Interviewer: How does a small protein grip an exposed strand edge, where backbone groups need hydrogen-bond partners and greasy side chains lie among charged ones? That is the problem posed by this site on the intracellular proteinase inhibitor BsuPI domain-containing protein from Bacillaceae.

The target sequence is: MKKSLSFILCILLLAACGQEPSPNKGSDDKPVNIDKSTNRINDASLTSSLVQKNKVENDYLFVYTVENETAKPIKLTFNSGQTFDYILKDQAGKTIIQYSEGKSFIQVITEKELVKGAQLTHDIHLKDLEPGEYTLEAWLTAKGVKDDSRKKIQFKVD

The starting minibinder, 63 residues long, is: QPPYFYFKIDDELLEYFEEFQENLGDPEKPREIFEQMYEYLKEKGDDENVRRLEEFFYYYFNQ

Designer: Every structure and binding effect here is computed, with none measured. In the starting model, the binder's strand and following loop pair with the backbone of target Ile109 and Glu111, while its first helix lies across the neighbouring surface.

Interviewer: The first trial is Leu14→Phe, in that helix, where the leucine rests against target Lys112. What happens?

Designer: It is predicted to be advantageous and becomes the running best. The binder shifts, and Phe14 keeps the lysine contact while reaching target Phe78, Thr83 and Leu120. The larger ring probably covers a mostly hydrophobic patch that leucine cannot span.

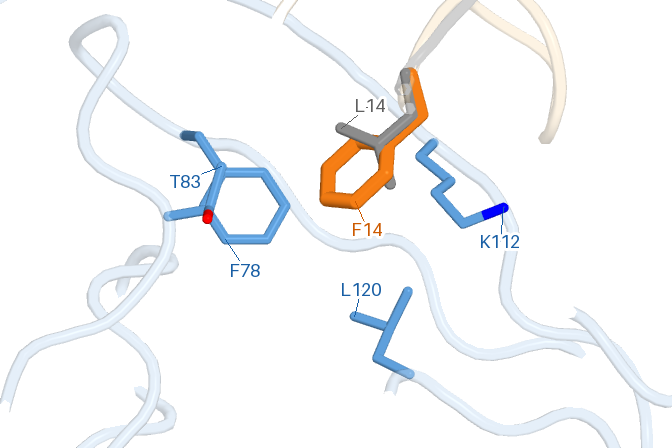
Leu14→Phe, with the old side chain gray, the new one orange, and target Phe78, Thr83, Lys112 and Leu120 blue. Throughout, dashed lines are the polar contacts of just the one model drawn; the text follows the consensus of the predictions, so the two can differ.

Interviewer: What about Phe7→Ile, Ile9→Leu and Phe17→Ser together?

Designer: Strand residue Phe7 and helix residue Phe17 both touch target Val108, while loop residue Ile9 meets target Thr110 and Lys112. The combination is predicted to be damaging. Backbone pairing survives, but Ser17 has no steady contact, Leu9 loses Lys112, and binder Phe56 leaves Val108. Thinner hydrophobic cover may be responsible, though no single mutation can be blamed.

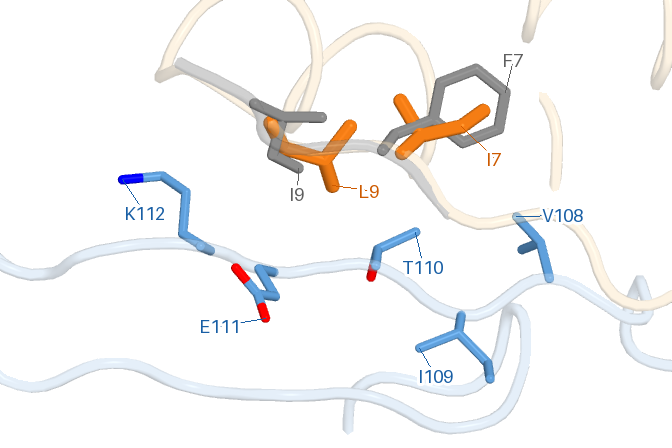
Phe7→Ile and Ile9→Leu beside target Val108 through Lys112.

Interviewer: And Phe7→His with Lys8→Tyr and Glu12→Arg?

Designer: Besides touching Val108, Phe7 pairs with the backbone of target Ile109 and Glu111. Its neighbour Lys8 grazes Glu111, and Glu12 in the first helix has no steady partner. This set is predicted to be severely damaging. Tyr8 gains contacts with target Lys75, Glu111 and Glu113, but His7 loses both the packing and the backbone bonds. The gains apparently cannot offset a disturbed strand.

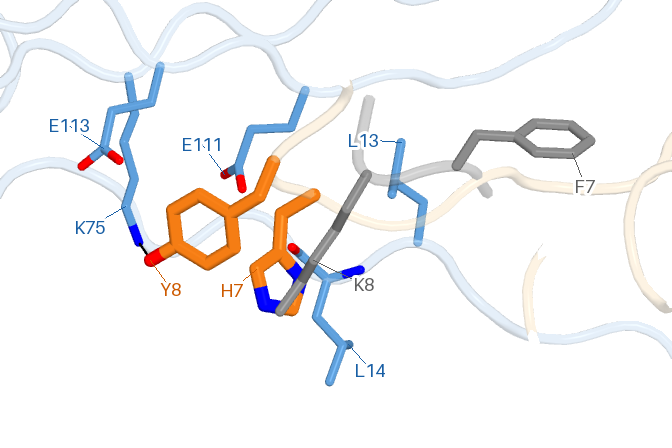
Phe7→His and Lys8→Tyr with target residues including Lys75, Glu111 and Glu113.

Interviewer: Asp11, early in the binder's first helix, forms a salt bridge with target Lys112. How does Asp11→Tyr fare?

Designer: The prediction is strongly damaging. Tyrosine only brushes the lysine, and the binder shifts. Since this mutation comes alone, it suggests that the charge pair matters and a neutral ring cannot replace it.

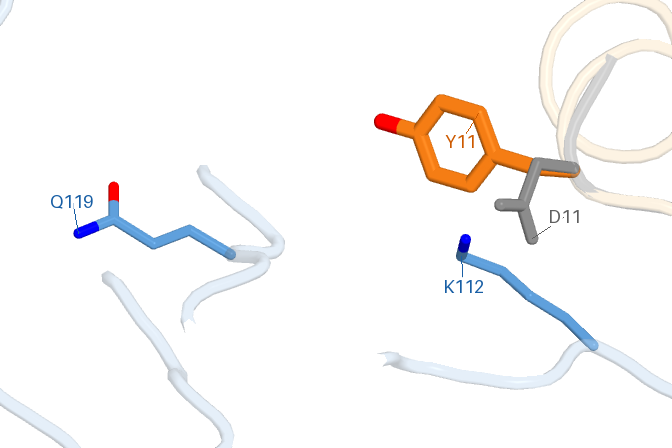
Asp11→Tyr near target Lys112 and Gln119.

Interviewer: Glu19, on the same helix, has no lasting target contact. What does Glu19→Leu do?

Designer: It is predicted to be tolerated, without displacing the running best. The pose moves, but leucine finds no partner either, which may be why losing this charge matters little.

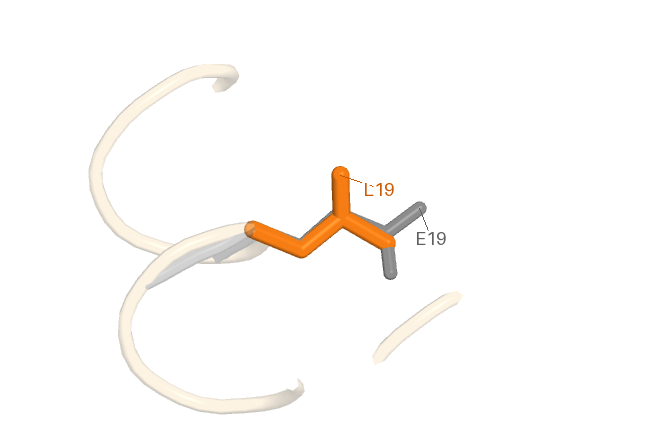
Glu19→Leu, with no target residue close enough to draw.

Interviewer: How about Gln36→Glu, in the binder's second helix, where the glutamine makes no steady contact?

Designer: The predicted effect is neutral, and glutamine stays. Although the binder shifts, the added negative charge seems too remote to pair with anything on the target.

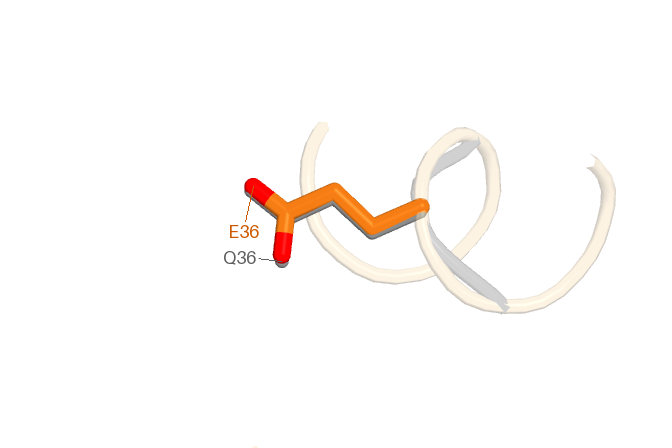
Gln36→Glu, with no target residue within drawing range.

Interviewer: Glu15 in the first helix also lacks a steady partner. What follows from Glu15→Ala?

Designer: Alanine is predicted to be tolerated, and the running best is unchanged. It forms no stable contact, so shortening this side chain probably takes nothing from the interface.

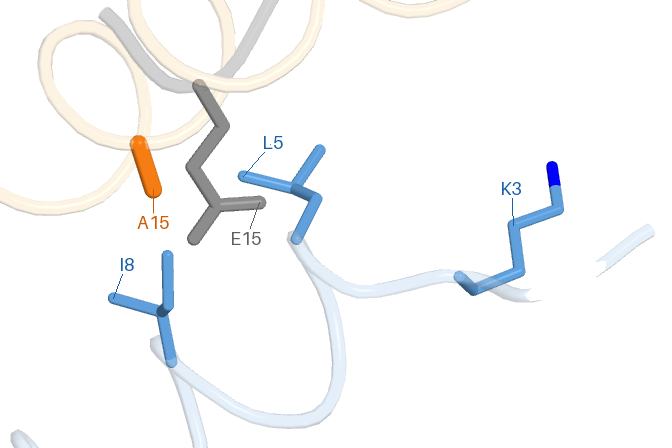
Glu15→Ala with target Lys3, Leu5 and Ile8.

Interviewer: What happens with Phe5→Leu, Lys8→Asn and Asp11→Ile?

Designer: In the binder's strand, Phe5 pairs with the backbone of target Ile109 and Lys8 skims target Glu111, while Asp11 holds the salt bridge. Together the mutations are predicted to be severely damaging. The variant cannot be placed reliably, so its contacts are unknown. Losing the aspartate is a plausible contributor, given Asp11→Tyr, but the strand changes may also count.

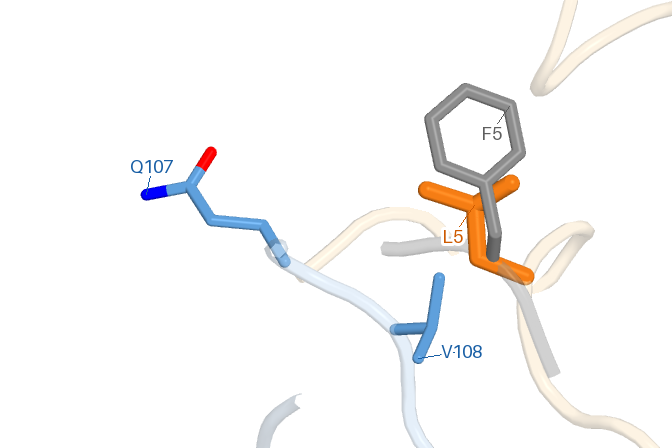
Phe5→Leu, laid onto the earlier design's pose, beside target Gln107 and Val108.

Interviewer: Returning to the binder's unpartnered Glu19, what about Glu19→Ala?

Designer: It too is predicted to be tolerated, and is not carried forward. The pose shifts, with alanine still out of contact. Charged, bulky and small residues fare alike here, suggesting that the position contributes little.

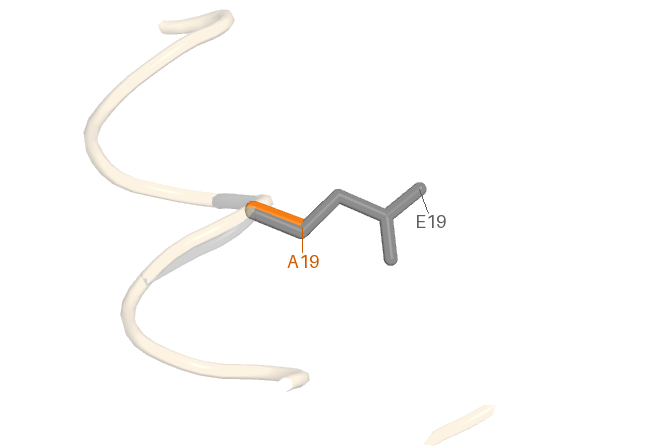
Glu19→Ala, with no target residue near enough to show.

Interviewer: How do Asp10→Trp, Phe20→Met and Phe56→Val fare together?

Designer: Loop residue Asp10 lightly touches target Lys112. Phe20 in the first helix and Phe56 in the third both meet target Ile106, and Phe56 also covers Val108. The computed effect is strongly damaging. Trp10 finds no partner, Met20 keeps Ile106, and Val56 keeps only Val108. Binder Tyr60 gains contacts, but Ile9 loses its backbone bond and Phe14 leaves target Leu120. The cost may lie in this wider rearrangement.

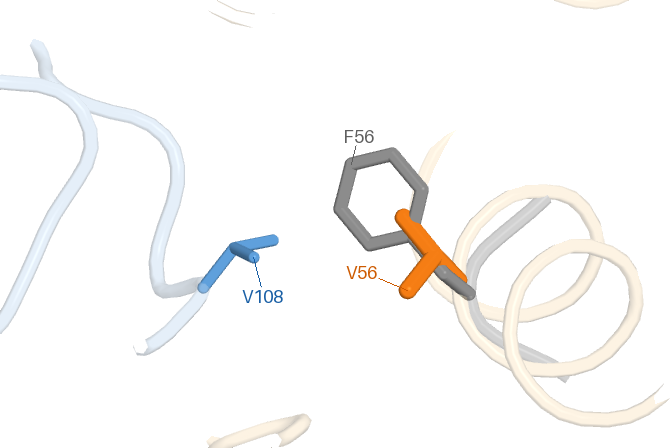
Phe56→Val beside target Val108.

Interviewer: And Tyr4→Phe, Phe7→Leu and Glu18→Leu?

Designer: Tyr4, just before the strand, lies on target Ile109, and Phe7 on Val108. Glu18 in the first helix hydrogen-bonds to target Thr83 and His122. This trial is predicted to be highly damaging. Leu7 preserves its position's contacts, but Phe4 merely grazes target Gln107, and Leu18 touches Thr83 without either hydrogen bond. Lost polar bonds and lost packing could both contribute.

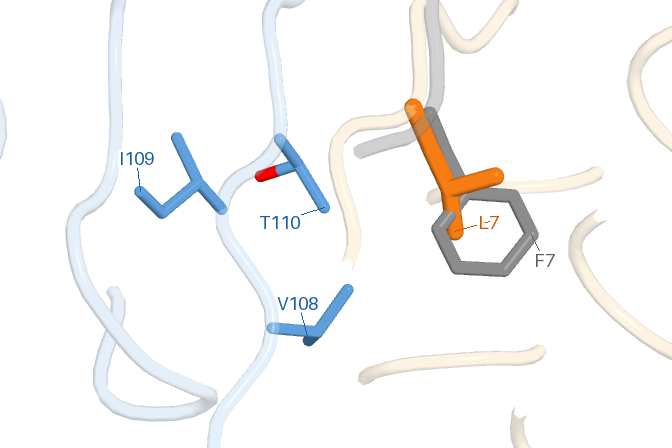
Phe7→Leu with target Val108, Ile109 and Thr110.

Interviewer: Binder Ile9 sits against target Thr110 and Lys112 and pairs with the backbone of Glu111. What does Ile9→Val do?

Designer: It is predicted to be strongly advantageous, and joins Phe14 in the running best. Valine keeps the same partners, while binder Tyr4 gains packing against target Gln107 and Phe5 gains a backbone bond to it. A branched side chain with one carbon fewer may let the strand settle and pair along more of its length.

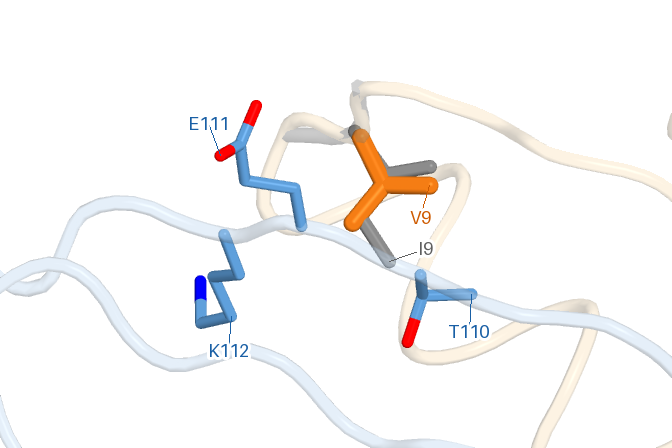
Ile9→Val with target Thr110, Glu111 and Lys112.

Interviewer: Binder Phe5 now pairs with both target Gln107 and Ile109. What about Phe5→Ile?

Designer: The swap is predicted to be tolerated, and phenylalanine stays. Both pairings persist, although binder Lys8 loses its packing against target Glu111. These bonds use the backbone, so another residue that favors strands can plausibly supply them.

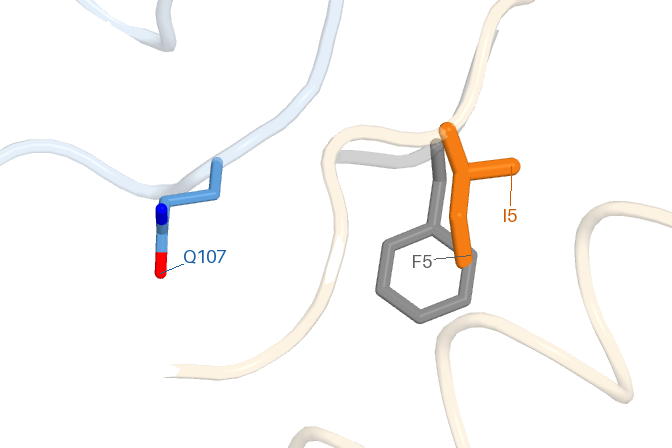
Phe5→Ile beside target Gln107.

Interviewer: What comes of Leu24→His, Phe56→Tyr and Tyr60→Phe?

Designer: Leu24, in the loop after the first helix, touches target Ile106. In the third helix, Phe56 meets Ile106 and Val108, while Tyr60 has no steady contact. The trio is predicted to be advantageous, and all three enter the running best. His24 keeps Ile106 and adds a hydrogen bond to target Ser104, Tyr56 retains only Val108, and Phe60 remains unengaged. Binder Pro3 and Tyr59 also gain hydrogen bonds to target Gln107. The added polar contacts may explain the gain, but the credit belongs to the set.

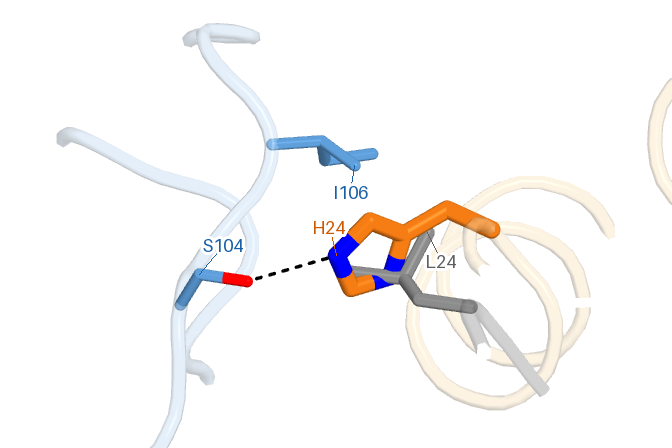
Leu24→His with target Ser104 and Ile106.

Interviewer: With binder Phe5 still paired to target Gln107 and Ile109, how does Phe5→Leu fare alone?

Designer: Leucine is predicted to be damaging. Only the Ile109 pairing remains, and binder Pro3 and Tyr59 also let go of Gln107. Leucine favors strands less than phenylalanine or isoleucine does, which might loosen this end, though the isoleucine result comes from an earlier running best.

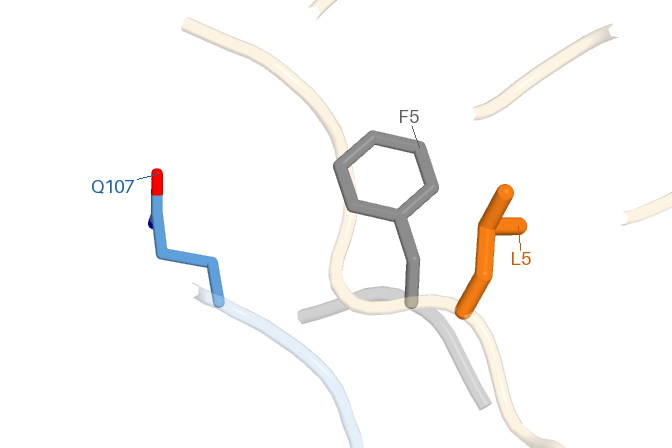
Phe5→Leu beside target Gln107.

Interviewer: What about Phe5→Met, Val9→Pro and Glu15→Arg?

Designer: Phe5 and Val9 bond to the target backbone at opposite ends of the paired stretch, while Glu15 has no steady partner. The predicted result is severely damaging. Met5 loses target Gln107, Pro9 keeps only Thr110, Arg15 stays unengaged, and binder Glu18 leaves target Thr83. Proline has no amide hydrogen to donate, so it may break the pairing with Glu111, although this trial does not isolate it.

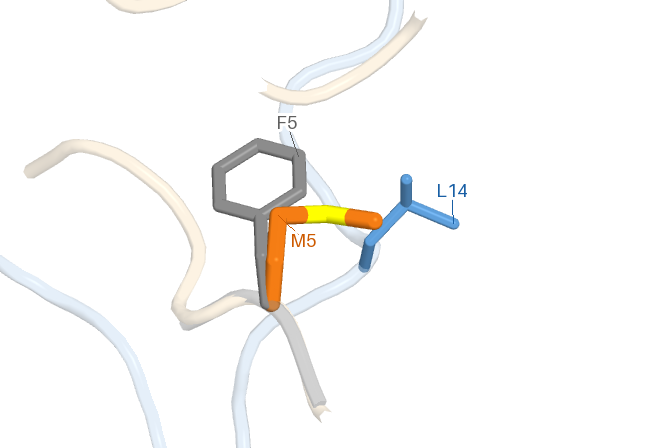
Phe5→Met with the target's Leu14.

Interviewer: And Glu15→Met alone, at that unpartnered helix position?

Designer: It is predicted to be tolerated, leaving the running best as it is. The pose shifts, but methionine, like alanine, makes no steady contact, so its hydrophobic surface apparently goes unused.

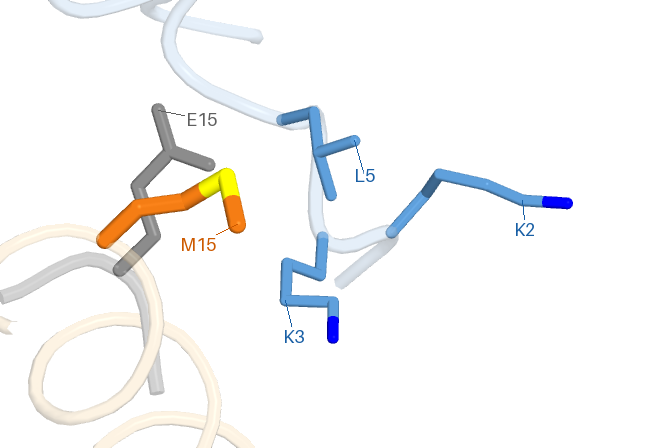
Glu15→Met with target Lys2, Lys3 and Leu5.

Interviewer: Which design comes out best overall?

Designer: The one carrying Ile9→Val, Leu14→Phe, Leu24→His, Phe56→Tyr and Tyr60→Phe. Together these are predicted to be strongly advantageous over the start, and the interface is modelled with confidence.

Its sequence is: QPPYFYFKVDDELFEYFEEFQENHGDPEKPREIFEQMYEYLKEKGDDENVRRLEEYFYYFFNQ

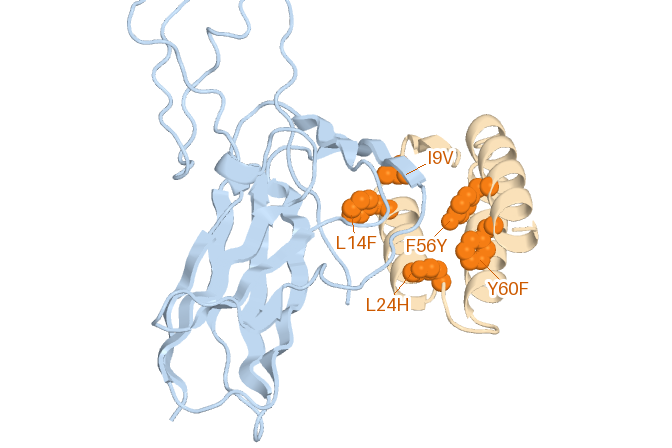
The whole final complex, with the target pale blue, the binder pale orange, and side chains that differ from the start as orange spheres.

Interviewer: What does this target want from a binder?

Designer: The predictions favor continuous backbone pairing with target Gln107, Ile109 and Glu111 through binder positions 5, 7 and 9. That suggests a strand-forming residue such as phenylalanine or isoleucine at 5 and a compact valine at 9. Phenylalanine is the safest choice at 7, although its replacements appear only in combinations. On the first helix, they favor a negative charge at 11 facing target Lys112 and an aromatic ring at 14 reaching target Phe78 and Leu120.

Around that core, the favored design covers target Ile106, Val108 and Thr110 with rings at 17, 20 and 56. Binder Glu18, Gln21, His24 and Tyr59 supply hydrogen bonds to the target's loops, though their individual worth is untested. Changes at 15, 19 and 36 make little predicted difference on their own. The predictions argue against removing the salt bridge or placing leucine at 5 and, less directly, against proline at 9 or shrinking the aromatic side chains that cover the target's strand.